Designing an antibody Fv against the metal binding domain of Ada

The target is the metal binding domain of Ada from Chitinophaga: MWYHRDLHWLQLGRLIHQEKITLGGNQSLKIYGTLSCYSGKRMKNANRVFFADEAEAIRNGYRPCAHCRRAAYLNWKLIAGSK

The starting Fv, numbered sequentially along its heavy (H:) and light (L:) chains, is: VH: EVQLVESGGGLIQPGGSLRLSCVVSGFTVSDKMMSWIRQAPGKGLEWVSVIFPWGSSYYADSVKGRFTISRDSSQNTLYLQMNSLRAEDTAVYYCARYIIGPEAWGQGTLVTVSS VL: DIQMTQSPSPLSASVGDRVTITCQASQDVSNELNWYQQKPGKAPKLLIHDATSLQAGVPSRFSGSGSGTDFTFTISSLQPEDIATYYCQQASGNSVTFGGGTKVEIK

Predicted complex (target, then binder):
Amino acid sequence: MWYHRDLHWLQLGRLIHQEKITLGGNQSLKIYGTLSCYSGKRMKNANRVFFADEAEAIRNGYRPCAHCRRAAYLNWKLIAGSK
Amino acid sequence: EVQLVESGGGLIQPGGSLRLSCVVSGFTVSDKMMSWIRQAPGKGLEWVSVIFPWGSSYYADSVKGRFTISRDSSQNTLYLQMNSLRAEDTAVYYCARYIIGPEAWGQGTLVTVSS
Amino acid sequence: DIQMTQSPSPLSASVGDRVTITCQASQDVSNELNWYQQKPGKAPKLLIHDATSLQAGVPSRFSGSGSGTDFTFTISSLQPEDIATYYCQQASGNSVTFGGGTKVEIK
């Protein structure tokens, strides 16, 4: 997991190119989504985190975004509801 | 096929404002890092700005506070809003897809800042 | 900012010659250096990324080498269509900077 606040933008661009970062997250809300997600547009850098993949986001306790990861969110909601 | 087409250049007085557009086809403008690069007449290349898929933007010191990079995903268009223009901003402005540097470039649009 | 110094500029050569262009960074940029070709009246085209890696579709006569502060771009056998200005570009510092360019002309 990477913290946006710890990355220079040139480093961040390279990690995205190398596919070492494929997803973003909101640290306060524990929500992950795509890097182009509209909801991430208003997020401050101090609150943004990055993940290599969905498995890493889940391991860190993040749930899928209801907008840009709709199918994953509906599945997560079913599993969370059964607990 | 990737294409980038800049427009909106022209002659403007110092202190004026101008908005450049870059219409993108062959990929979605918000899925990639996008950049503006400029070239003063007879001079070399100067990086101006970059925008990330989530909207975070970064600028060269020479334009910071005066220029704003943005985009409209519904029109697949990248923008550069240029305010408080100076003579030294005179250049051909290129938009480019940025991966590890500018890699797919438009043909450029000329901005001339002169009294 | 990291300053990039290119040499020679300009450069004249004959068709078939080996052409060598150097780029020197004011600070260590690792392998984070790219090479571009700009033909007259055209936008730049990325040829080589990360010092040595050819972009897809770029002819094999183009090559790059070096790391740290000293980088070399080579055209093994100059062709008429290679008349252009060549730029190095670093992406390692707090900003992106280009070299001043090397104009390659045919004798």

Every structure and every change in binding here is computed, not measured.

1. Once we put glutamate in place of H:Ser30, phenylalanine in place of H:Tyr58 and aspartate in place of L:Ser92, the binder is predicted to grip far more loosely than the template, our best design so far. In CDR-H2, H:Tyr58 hydrogen-bonds to the target's His4 and packs against Trp9 (target residues carry no prefix). The two serines only graze Ser36 and Leu10. Phenylalanine lacks tyrosine's hydroxyl and both acids add charge, but the mutant has no reliable pose to show which matters.

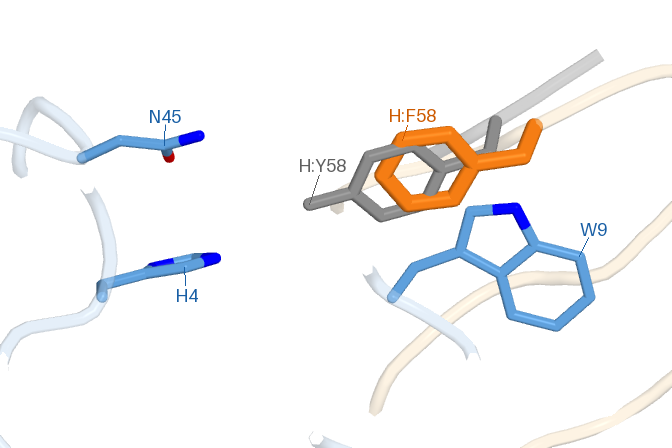
Phenylalanine in place of H:Tyr58 near His4, Trp9 and Asn45, with the old side chain gray, the new one orange and the target blue. In every panel, a dashed line is a polar contact in that particular model; the text follows the consensus of the predictions, so the two can differ.

2. Here is the prediction for asparagine in place of H:Tyr58 and proline in place of L:Ser95: binding is down. Asparagine gives up the ring that lies against Trp9, while proline constrains CDR-L3 where serine brushes Leu10. Again the pose is uncertain, although the two losses involving H:Tyr58 suggest that tyrosine is worth keeping.

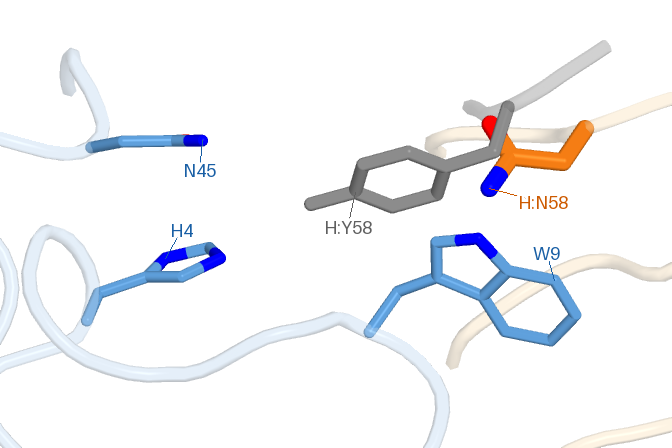
Asparagine in place of H:Tyr58, with His4, Trp9 and Asn45.

3. For valine in place of H:Ser30 and arginine in place of H:Phe52, the computed call is much worse. H:Ser30 is peripheral, but H:Phe52 covers Trp9, Leu12, Gly13 and Ile16 on one face of a target helix. A charge would plausibly suit that nonpolar surface poorly, though no dependable pose confirms this.

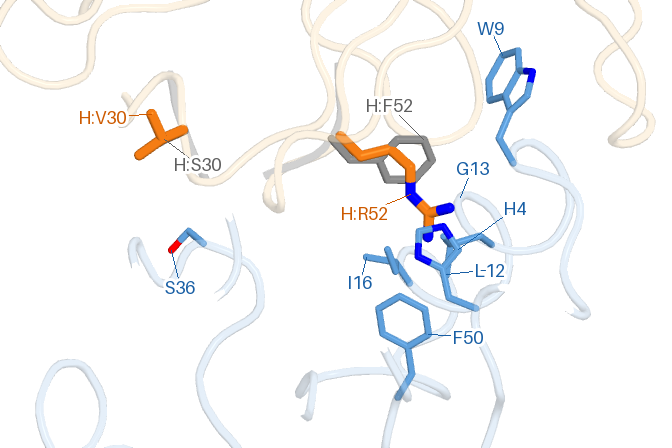
Arginine in place of H:Phe52 and valine in place of H:Ser30, overlaid on the template's pose near Trp9, Leu12, Gly13, Ile16 and Ser36.

4. Leucine in place of H:Ser56, together with glycine in place of H:Tyr98, makes the modelled binder bind far better. Locally, contacts are lost: leucine trades serine's hydrogen bond to Arg48 for light touches on His4 and Asn45, and glycine abandons tyrosine's packing on Trp9. Elsewhere, H:Met33 shifts from Trp9 to Ile16 and His17, and H:Ile100 gains Gly13, while H:Ile99 leaves His17 and L:Asp50 loses its salt bridge to Arg14. Removing a bulky CDR-H3 ring may let the helix settle differently, but neither mutation is tested alone. This mutant becomes the template.

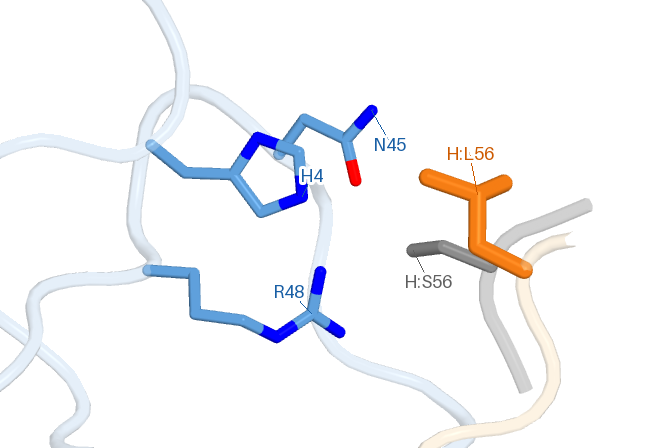
Leucine in place of H:Ser56, with His4, Asn45 and Arg48.

5. With aspartate in place of H:Met33, glutamate in place of H:Trp54 and serine in place of H:Ile100, predicted affinity falls sharply. H:Met33 and H:Ile100 lie along the helix around Gly13 and His17. H:Trp54 contacts His4, Leu12, Ile16, Leu35, Arg48 and Phe50, and its backbone hydrogen-bonds to that of Leu35. Making all of them polar at once probably strips away too much packing, and no credible pose emerges.

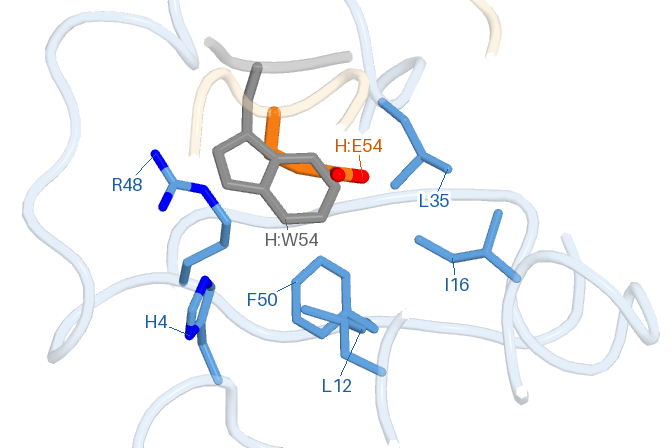
Glutamate in place of H:Trp54, overlaid on the template's pose among His4, Leu12, Ile16, Leu35, Arg48 and Phe50.

6. Introduced together, methionine in place of H:Phe52, phenylalanine in place of H:Gly101 and glycine in place of L:Ser92 are a large predicted setback. Methionine only skims Trp9, Gly13 and Ile16 and misses Leu12, suggesting that a flexible chain replaces the flat ring poorly. H:Phe101 packs on His17, which glycine merely grazes, but H:Met33 loses that residue. L:Gly92 keeps a faint touch on Arg14 and drops Leu10.

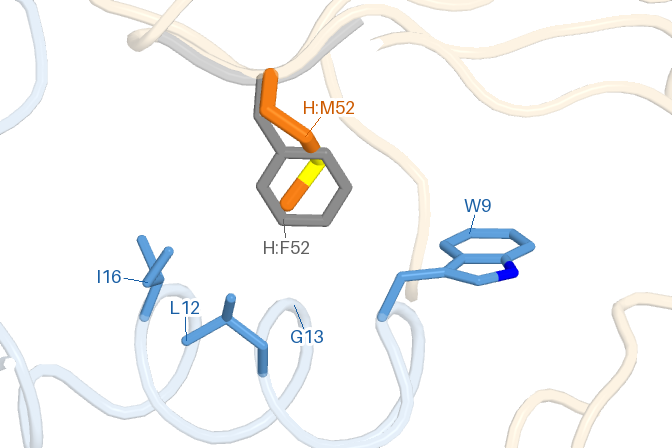
Methionine in place of H:Phe52, with Trp9, Leu12, Gly13 and Ile16.

7. Once tryptophan stands in place of H:Phe52, L:Glu32 and L:Ser95, the binder is expected to hold much more loosely than the template. H:Trp52 keeps phenylalanine's partners. L:Trp32 packs on Arg14 and Gln18, and L:Trp95 on Trp9, where the old residues make only glancing contacts. H:Ile99 also reaches Trp9, but H:Met33 loses Ile16 and His17. The added bulk may disturb the helix's seating.

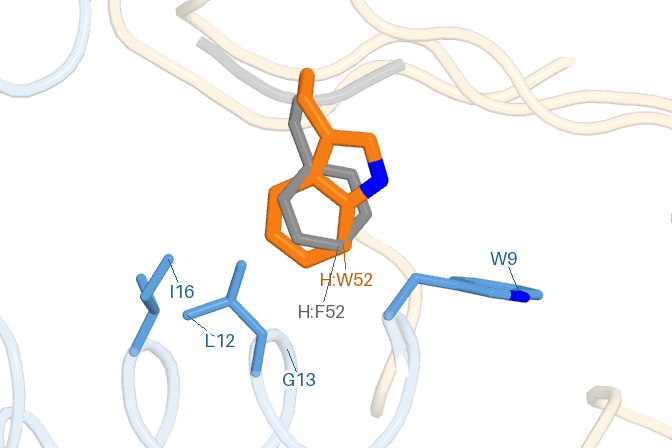
Tryptophan in place of H:Phe52, with Trp9, Leu12, Gly13 and Ile16.

8. Here is the call for arginine in place of H:Phe52, serine in place of H:Ile100 and valine in place of L:Gly93: predicted binding is far down. L:Gly93 in CDR-L3 just brushes His8 and Leu10. The other two mutations put polar groups where hydrophobic ones cover the helix, the likelier cause, though the pose is too uncertain to read.

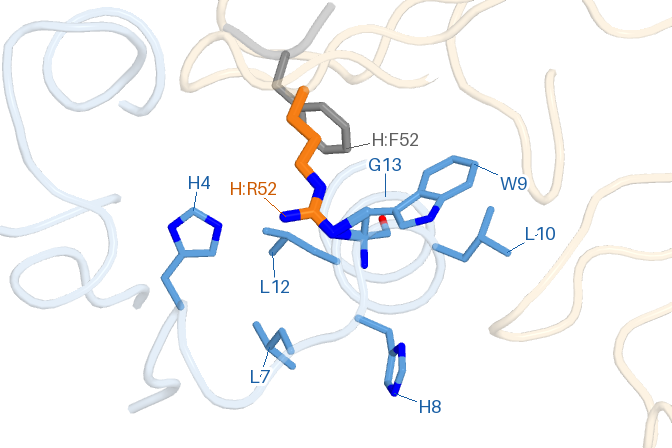
Arginine in place of H:Phe52, with target residues including Trp9, Leu12 and Gly13.

9. For leucine in place of H:Ile100 and alanine in place of L:Glu32, the forecast is much worse. Isoleucine packs on Leu10, Gly13, Arg14 and His17, whereas leucine retains only Arg14, so branching may matter as much as hydrophobicity. Alanine still grazes Arg14 but offers no countercharge. Arg14 swaps a hydrogen bond with the L:Ala91 backbone for one with L:Asn31, L:Val96 loses Leu10, and H:Ile99 gains Trp9.

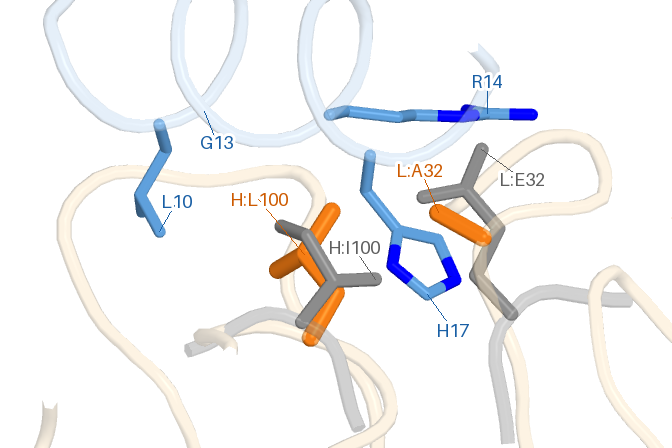
Leucine in place of H:Ile100 and alanine in place of L:Glu32, with Leu10, Gly13, Arg14 and His17.

10. Phenylalanine in place of H:Ile100, arginine in place of H:Gly101 and tyrosine in place of L:Gly93 make the binder bind far worse in the prediction. Phenylalanine keeps all of isoleucine's partners, arginine packs on His17, and tyrosine skims Leu10 and Gln11. As before, H:Ile99 gains Trp9 and L:Val96 loses Leu10. These contacts do not explain so large a drop.

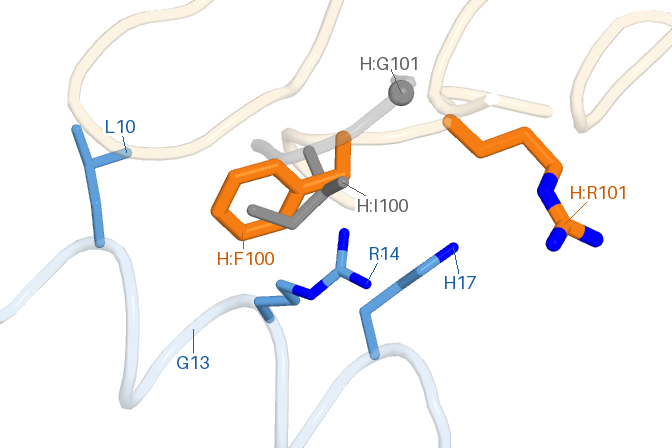
Phenylalanine in place of H:Ile100 and arginine in place of H:Gly101, with Leu10, Gly13, Arg14 and His17.

11. With arginine in place of L:Gly93 and glycine in place of L:Asn94, computed affinity holds about steady. Asparagine's hydrogen bond and packing with His8, in a target loop, give way to light touches on His8, Trp9 and Leu10. Arginine only grazes Leu10, which L:Val96 no longer packs against. This edge appears tolerant, and the template stays.

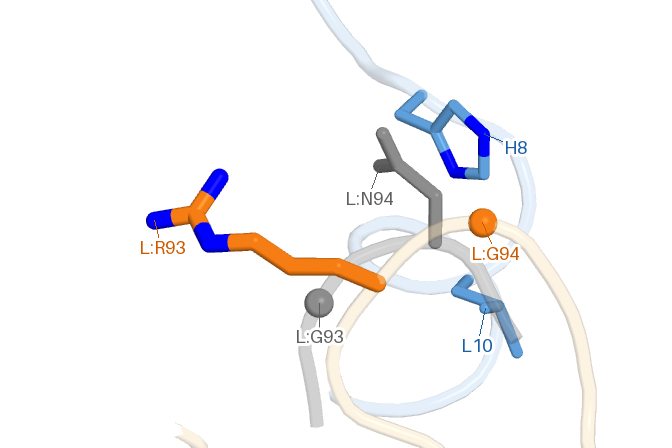
Glycine in place of L:Asn94 and arginine in place of L:Gly93, with His8 and Leu10.

12. Introduced together, leucine in place of H:Met33, methionine in place of L:Gly93 and threonine in place of L:Ser95 are a major setback for modelled binding. In CDR-H1, leucine keeps Gly13 and Ile16 but misses His17, perhaps lacking methionine's reach. Both light-chain replacements only brush Leu10, and H:Ile99 gains Trp9. The contact changes are modest for such a loss.

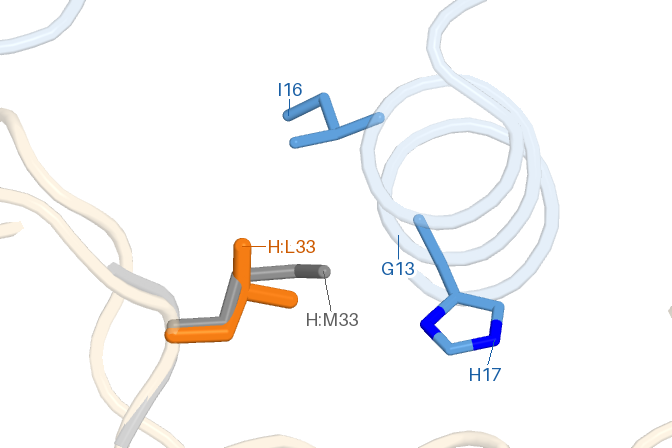
Leucine in place of H:Met33, with Gly13, Ile16 and His17.

13. Once we put threonine in place of H:Trp54, glutamate in place of H:Leu56 and arginine in place of L:Gly93, the binder is predicted to grip more tightly than the template. Glutamate turns leucine's faint contacts into a hydrogen bond with His4 and a salt bridge with Arg48, on a target strand. Threonine keeps only Phe50 from tryptophan's broad patch, and arginine, like glycine, grazes His8 and Leu10. H:Asp31 and H:Pro53 lose Ser36, and L:Val96 loses Leu10. The charge pair plausibly outweighs these losses, perhaps helped by the room threonine leaves, but its effect is not isolated. All three mutations enter the template.

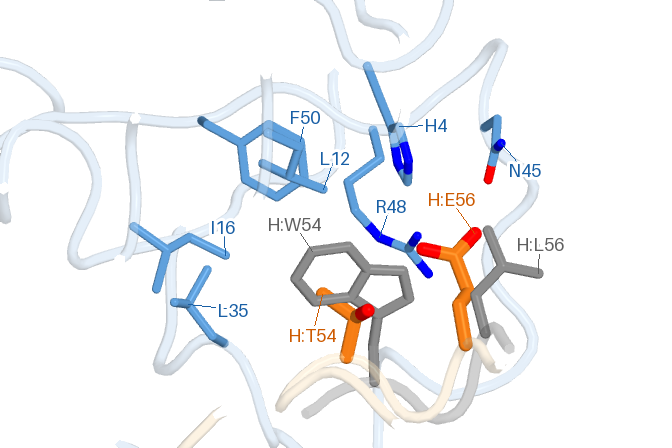
Threonine in place of H:Trp54 and glutamate in place of H:Leu56, with target residues including His4, Arg48 and Phe50.

14. Here is the prediction for aspartate in place of L:Glu32, glutamine in place of L:Ala91 and histidine in place of L:Asn94: binding is down. In this template L:Glu32, in CDR-L1, forms a salt bridge with Arg14, and aspartate preserves it. Glutamine loses alanine's slight touch on Leu10, and histidine only skims the His8 that asparagine packs against. L:Arg93 gains Gln11 and a backbone hydrogen bond to His8, leaving no clear cause.

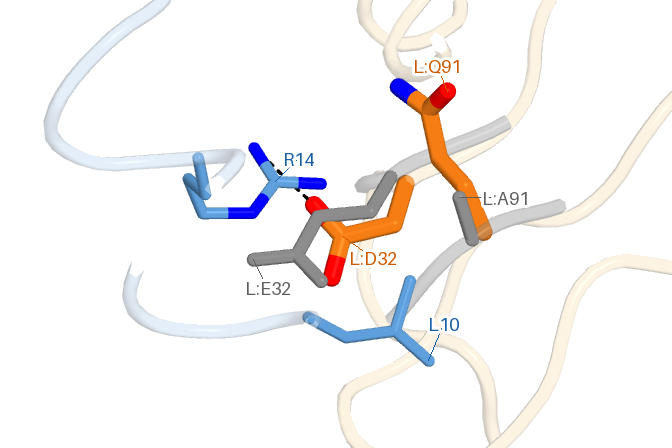
Aspartate in place of L:Glu32 and glutamine in place of L:Ala91, with Leu10 and Arg14.

15. For valine in place of H:Ile100 and glycine in place of L:Ala91, the computed call is worse. Valine, one carbon smaller, keeps Arg14 and His17 but loses Gly13. Glycine grazes Leu10 and Arg14 as alanine does. Farther away, H:Thr54 loses Phe50 and H:Glu56 its hydrogen bond to His4, suggesting that small trims can shift the wider fit.

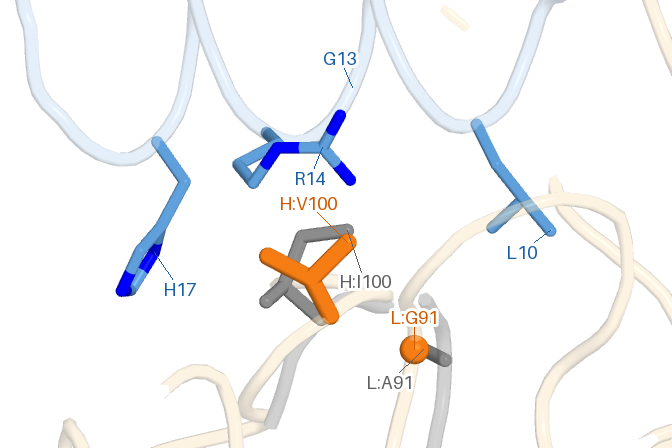
Valine in place of H:Ile100 and glycine in place of L:Ala91, with Leu10, Gly13, Arg14 and His17.

The best design is mutant 13, carrying H:Thr54, H:Glu56, H:Gly98 and L:Arg93. It is predicted to bind far better than the start, with moderate confidence in its interface: VH: EVQLVESGGGLIQPGGSLRLSCVVSGFTVSDKMMSWIRQAPGKGLEWVSVIFPTGESYYADSVKGRFTISRDSSQNTLYLQMNSLRAEDTAVYYCARGIIGPEAWGQGTLVTVSS VL: DIQMTQSPSPLSASVGDRVTITCQASQDVSNELNWYQQKPGKAPKLLIHDATSLQAGVPSRFSGSGSGTDFTFTISSLQPEDIATYYCQQASRNSVTFGGGTKVEIK

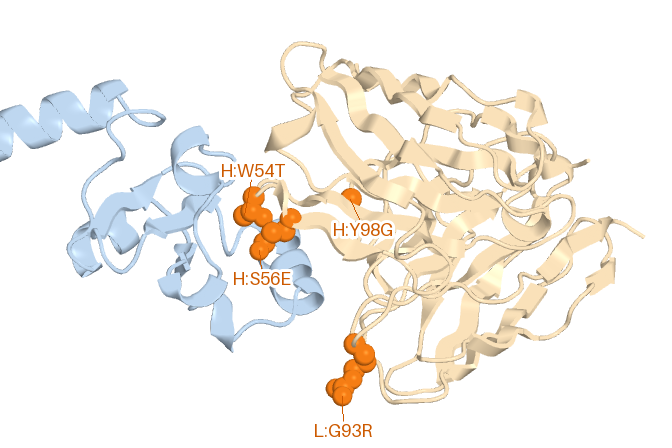
The final complex, target pale blue and binder pale orange, with side chains that differ from the start as orange spheres.

The predictions favor closely fitted hydrophobic cover for the target helix running from Trp9 to His17. H:Phe52, H:Met33 and H:Ile100 surround Gly13, while H:Trp47, H:Val50 and H:Tyr58 pack on Trp9. On the flanks, they favor acids facing the arginines: H:Glu56 at Arg48 and L:Glu32 at Arg14. Small residues are compatible with H:54 and H:98, and L:93 and L:94 allow some variation.

They disfavor polar or charged replacements over the helix, and even similar hydrophobic substitutes: every mutant altering H:Met33, H:Phe52, H:Tyr58 or H:Ile100 loses ground. Mutations always come in groups here, so each positional preference is an inference. Avoid adding bulk merely to gain contacts, since both predicted improvements include the removal of a large aromatic side chain.